# Minibinder design against a Sphingomonas DUF6894 family protein

The target was a DUF6894 family protein from Sphingomonas.

Target sequence: MCRYFFHLVNDSSSIPDKEGQELANREAACAVARRTAGELIAHEVGAGRDIVHLTIMIDDEAGARVANLKAVANVVVSENPLVP

Starting binder: MSIEIEKEGVRFIVRKDGELLYLEMIDEKGNKGIAFFKILEDNELQPIAWINNPKRAKDILKRNPDALEEIKKLL

The predicted pose of the binder on its target:
């Protein structure tokens, strides 16, 4: 078990993780980050954002970056060109 | 639609996200957190995904049932 820190970063803001989570290994930490990124993307797209860029930086207790998850969504709505 | 609540020095901004509650929290020192909660049948809050301090948010809302009832109106 190791403690991992999940720092959320986008173009305009950041949320540092000060508490962290106890997880079995780096692979488990990446799975947690994937789950969180998925929920955040779904939320932002559902709230009407067409372009979502987010990064979750995963650090260990020593402050070493052990993984970096980037997630991107682009939503395109194609309108019928015959509608004025 | 969002609801803004302040309890125990922590500010919450809460929105509906499908069947989940999306919650942002800012504590008295400016530390931020986000969490997605599922409300269970017994009004327990199950954290699904988060960045920073989901337990504190859950505990504060549990201690302040008037705030939880306001938040449930989103659903």

Every structure and binding outcome here was predicted by computation, and none was measured.

## Round 1: Gly31 and Trp34

Glycine in place of the binder's Asn31, with tryptophan in place of Ile34, gave a large predicted loss against the starting design, the first reference. Asn31 had hydrogen-bonded to target Lys18, and Ile34 had rested against target Ile15 and Leu40. The variant could not be placed reliably. Glycine may have loosened the strand, or tryptophan may have crowded the hydrophobic patch.

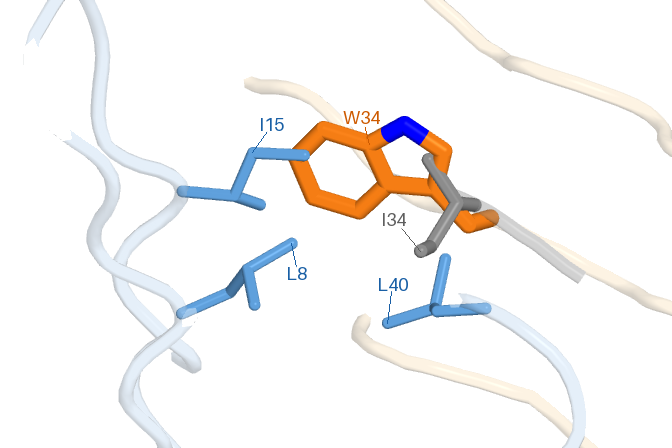
Tryptophan (orange) in place of Ile34 (gray), overlaid on the earlier pose beside target Leu8, Ile15 and Leu40 (blue). In every panel, a dashed line is a polar contact in that particular model; some don't hold up in repeat predictions, and the text doesn't count them.

## Round 2: Val32 and Ser33

With valine in place of Lys32 and serine in place of Gly33, predicted affinity decreased sharply. Lys32 had lain against target Ile15, which Gly33 only grazed. No dependable complex emerged, perhaps because valine lacked lysine's reach or serine needed more room than glycine.

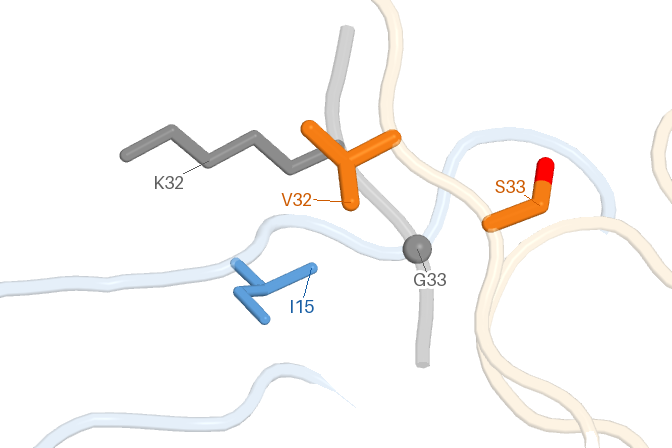
Valine in place of Lys32 and serine in place of Gly33, overlaid on the earlier pose near target Ile15.

## Round 3: Thr51 and Asp52

Threonine in place of Ile51 and aspartate in place of Asn52 underperformed badly in silico. Ile51 had nestled among target Phe6, Leu8, Ile15 and Thr36. Asn52 had touched target Asp17 and hydrogen-bonded to the backbone of target Lys18 and Glu19. The new binding mode was uncertain, but a hydroxyl in a hydrophobic cluster and a negative charge beside an acidic loop were both plausible liabilities.

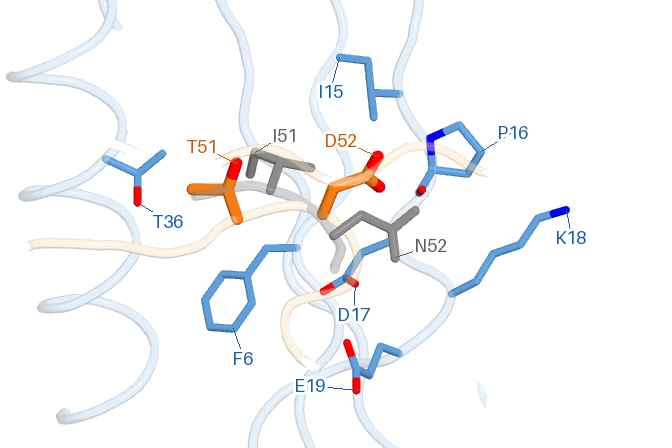
Threonine in place of Ile51 and aspartate in place of Asn52, overlaid on the earlier pose near target Phe6, Ile15, Asp17, Lys18 and Glu19.

## Round 4: Val32 and Arg53

A variant with valine in place of Lys32 and arginine in place of Asn53 was predicted to bind far worse. In the reference, Lys32 met target Ile15 and the Asn53 backbone bonded to target Glu19, whereas the variant had no trustworthy placement. Sharing Val32 with round 2 made that change a suspect, although it was never tested alone.

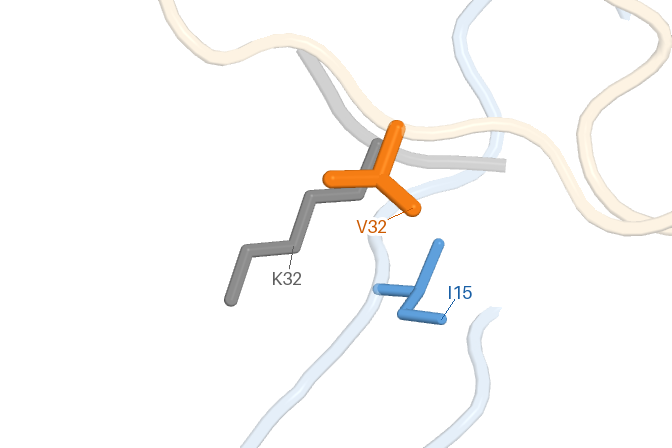
Valine in place of Lys32, overlaid on the earlier pose beside target Ile15.

## Round 5: Ile15 and Phe50

Isoleucine in place of Arg15 and phenylalanine in place of Trp50 were expected to reduce affinity greatly. Arg15 had only brushed target His43, while Trp50 had leaned on target Gln21. A smaller ring may have covered Gln21 less well, but the modelled complex was too uncertain to tell. The starting design remained the reference.

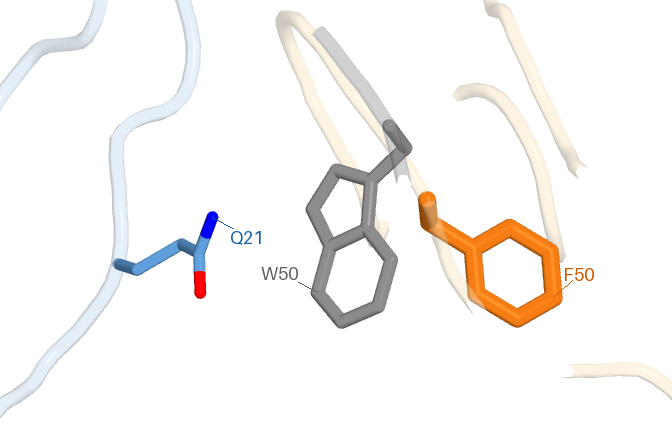
Phenylalanine in place of Trp50, overlaid on the earlier pose beside target Gln21.

## Round 6: Asp40 and Ala54

Aspartate in place of the binder's Leu40 and alanine in place of Pro54 produced a predicted gain, and both were carried forward. Position 40 had no lasting target contact before or after. Pro54 had scarcely reached target Glu19, but now the backbones of Ala54 and Lys55 hydrogen-bonded to it, replacing the bond from Asn53. Proline lacks a backbone NH, so its removal probably helped the start of the binder's helix engage the glutamate, though the two changes were not separated.

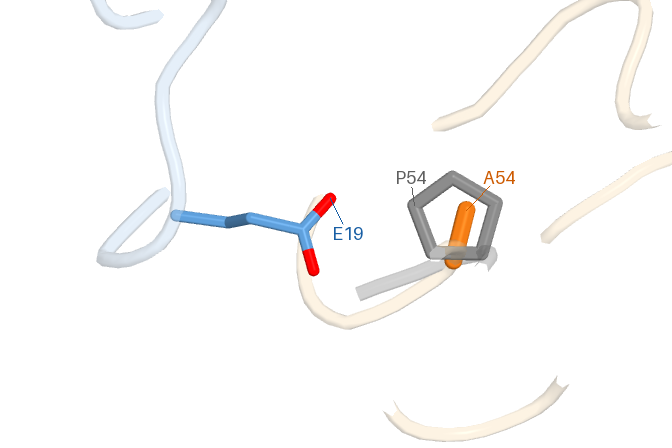
Alanine in place of Pro54, beside target Glu19.

## Round 7: Ser17 and Lys70

Serine in place of the binder's Asp17, with lysine in place of Glu70, outperformed the reference in silico, and this design took over that role. Serine kept aspartate's contact and hydrogen bond with target His43, and binder Tyr22 gained contact with target Leu40. Neither residue at position 70 engaged the target steadily. In the starting design Asp17 had sat near target Glu39, so reduced repulsion was a possible explanation, and both changes made the binder less negative.

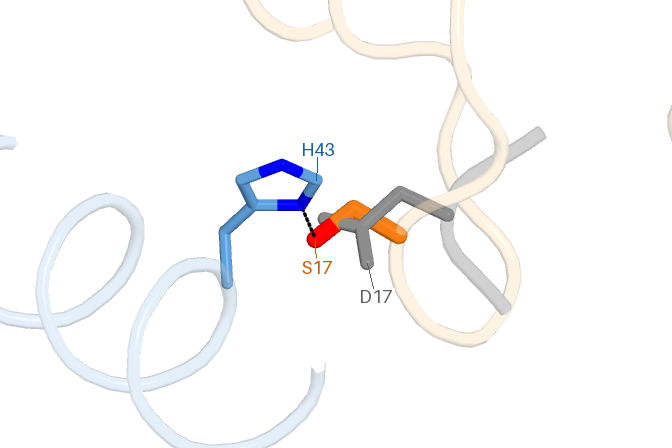
Serine in place of binder Asp17, beside target His43.

## Round 8: His32 and Trp36

Histidine in place of Lys32 and tryptophan in place of Phe36 brought a large predicted loss. His32 still met target Ile15. Phe36 had spanned Glu39, Leu40 and His43 on the target helix, but Trp36 missed His43. Binder Ser17 also lost His43 and Tyr22 lost Leu40, although Arg15 gained a hydrogen bond to that histidine. The larger ring may have disturbed its neighbours' fit.

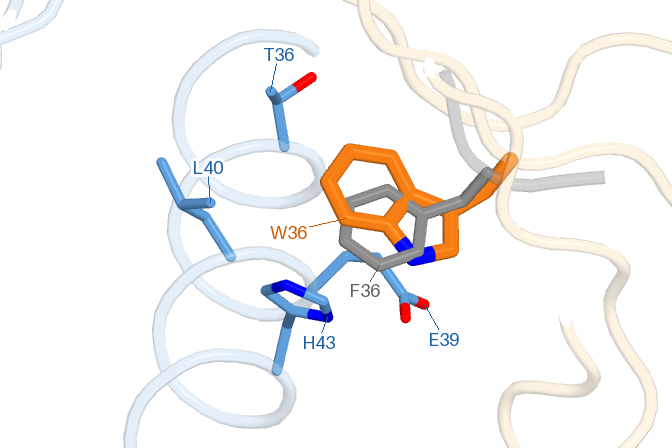
Tryptophan in place of Phe36, with target Thr36, Glu39, Leu40 and His43.

## Round 9: Phe15 and Ile36

With phenylalanine in place of Arg15 and isoleucine in place of Phe36, the binder was predicted to bind much worse. Phe15 preserved the contact with target His43, but Ile36 reached only target Glu39, and binder Ile51 came away from target Phe6. The shorter, branched side chain at 36 seemed unable to cover the helix as the ring had.

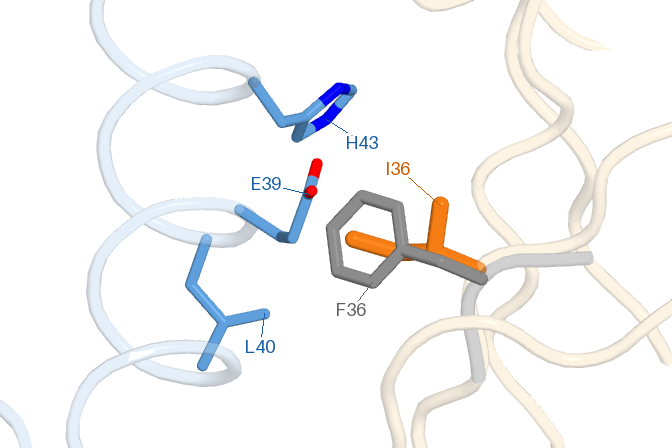
Isoleucine in place of Phe36, with target Glu39, Leu40 and His43.

## Round 10: Tyr16 and Arg55

Tyrosine in place of Lys16 and arginine in place of Lys55 decreased predicted affinity steeply. Position 16 gave up a marginal touch on target His43, Arg55 retained the backbone bond to target Glu19, and binder Tyr22 lost target Leu40. These modest differences did not explain so large a drop.

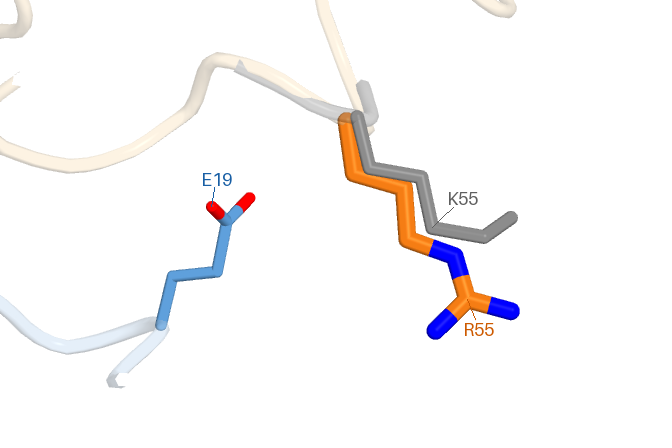
Arginine in place of Lys55, beside target Glu19.

## Round 11: Ser36 and Val54

Serine in place of Phe36 and valine in place of Ala54 strongly underperformed in silico. Ser36 only skimmed target Glu39 and no longer reached Leu40 or His43. Val54 made a backbone bond to target Glu19, which Ala54 only grazed in the current reference, and binder Ile48 picked up target Glu39. These additions apparently could not make up for the missing ring.

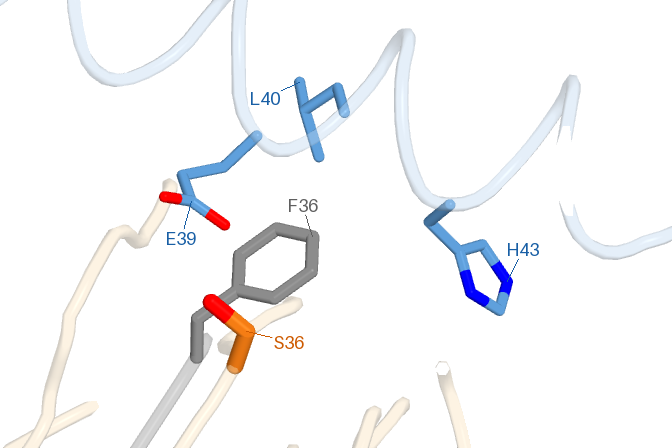
Serine in place of Phe36, with target Glu39, Leu40 and His43.

## Round 12: Ala17 and Phe50

Alanine in place of Ser17 and phenylalanine in place of Trp50 were expected to reduce affinity. Each change removed a hydrogen bond present in the reference: Ser17 to target His43, and Trp50 to target Glu19. Phe50 still covered target Gln21 and the Asn53 backbone regained Glu19, but binder Arg15 and Tyr22 slipped off target His43 and Leu40, respectively. Either missing bond could have contributed.

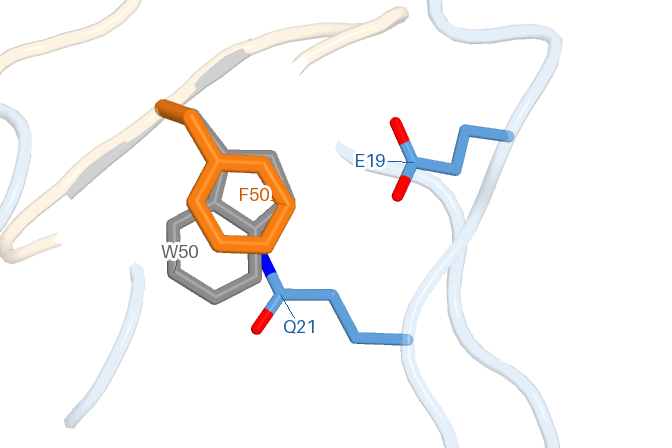
Phenylalanine in place of Trp50, with target Glu19 and Gln21.

## Round 13: Asp17 and Ser51

Aspartate in place of Ser17 and serine in place of Ile51 led to a heavy predicted loss. No credible pose remained to compare with Ser17's bond to target His43 or Ile51's hydrophobic contacts. Earlier designs had docked with aspartate at 17, so the small, polar Ser51 was the likelier cause, in keeping with round 3.

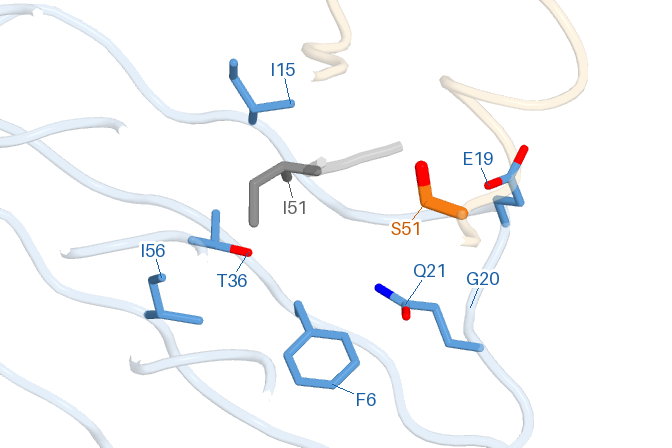
Serine in place of Ile51, overlaid on the earlier pose near target Phe6, Ile15, Thr36 and Ile56.

## Round 14: Tyr36 and Pro54

The design with tyrosine in place of Phe36 and proline in place of Ala54 was predicted to bind far worse. Its position on the target was unresolved. The starting design had docked with Pro54 beside target Glu19, which suggested that the added hydroxyl fitted poorly where Phe36 had met the target helix. Proline may also have undone the gain of round 6.

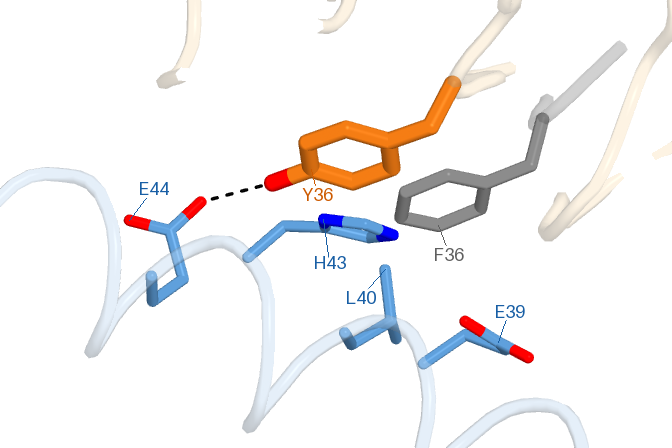
Tyrosine in place of Phe36, with target Glu39, Leu40, His43 and Glu44.

## Round 15: Asn17 and His31

With asparagine in place of Ser17 and histidine in place of Asn31, predicted affinity decreased greatly. His31 kept the hydrogen bond to target Lys18 and also lay against it. Asn17 touched target His43 without bonding to it, and binder Tyr22 lost target Leu40. This pointed tentatively to position 17, where the amide may have had unsuitable geometry.

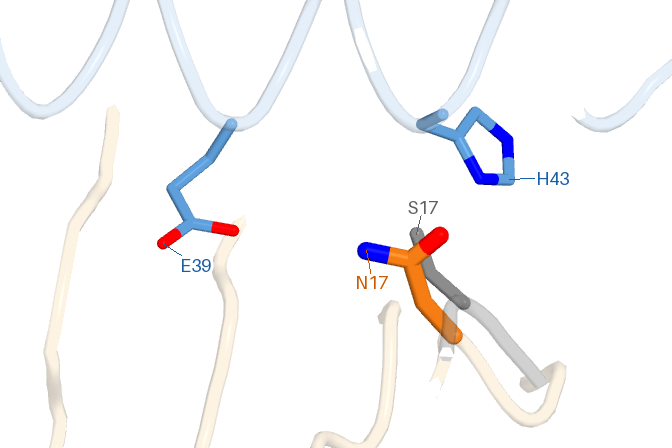
Asparagine in place of Ser17, with target Glu39 and His43.

## Round 16: Tyr15 and Ser53

Tyrosine in place of Arg15 and serine in place of Asn53 were expected to enhance affinity, and both entered the reference. Tyr15 lay against target His43, as arginine had, while Ser53 hydrogen-bonded to target Glu19, which Asn53 had hardly touched in the preceding reference. The benefit could have come from that bond, from an aromatic partner for the histidine, or from both.

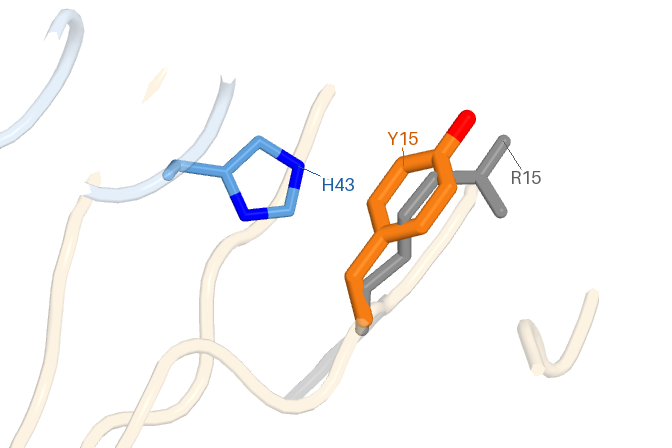
Tyrosine in place of Arg15, beside target His43.

## Round 17: Met20 and Arg22

Methionine in place of Leu20 and arginine in place of Tyr22 underperformed in silico and were not kept. Met20 made fuller contact with target Glu39 than leucine had. Arg22 held on to target His43 and formed a salt bridge with target Glu44, but lacked tyrosine's contact with target Leu40. The ion pair may have been worth less than the aromatic packing it replaced.

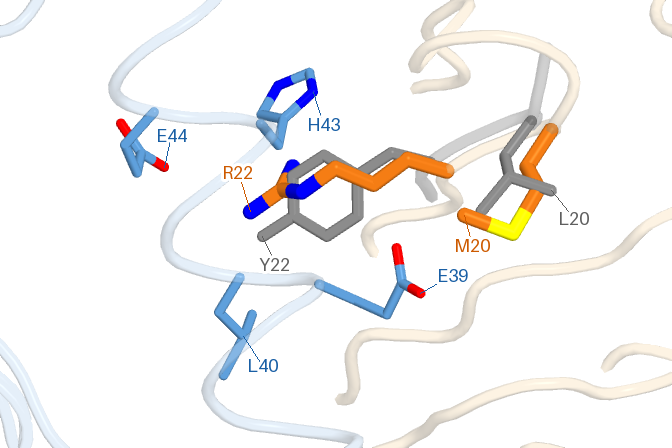
Arginine in place of Tyr22 and methionine in place of Leu20, with target Glu39, Leu40, His43 and Glu44.

## The final design

The round 16 design was the best overall and was predicted to bind far better than the start, with a confidently modelled interface. Its changes were Tyr15, Ser17, Asp40, Ser53, Ala54 and Lys70.

Final sequence: MSIEIEKEGVRFIVYKSGELLYLEMIDEKGNKGIAFFKIDEDNELQPIAWINSAKRAKDILKRNPDALEKIKKLL

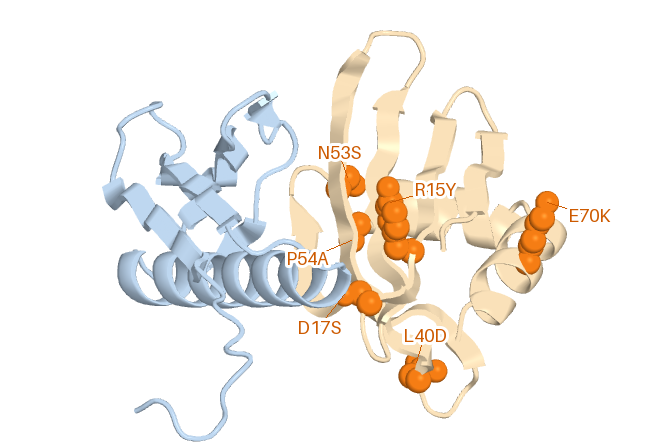
The final complex, with the target in pale blue, the binder in pale orange and side chains that differ from the start as orange spheres.

## What this target wanted from a binder

Changes always came in pairs, so preferences at single positions remained inferences. The predictions favored a hydrophobic centre on the binder's strands: Ile51 against target Phe6, Leu8, Ile15 and Thr36, Ile34 against target Ile15 and Leu40, and Phe36 across target Glu39, Leu40 and His43. Every variant with a larger, smaller or more polar residue at 36 suffered a large predicted loss.

Around target His43, the predictions favored a small, neutral hydrogen-bonding residue at 17, flanked by tyrosines at 15 and 22. Along the target loop, they favored Asn31 and Asn52 bonding to target Lys18, with Ser53 and Ala54 near target Glu19. Lys32 and Trp50 completed the interface against target Ile15 and Gln21.

The predictions argued against polar residues at 51, extra bulk at 34, valine at 32, a smaller ring at 50 and proline at 54. They also disfavored designs with aspartate at 17 or 52, near acidic target residues, or with Tyr22's packing traded for a salt bridge.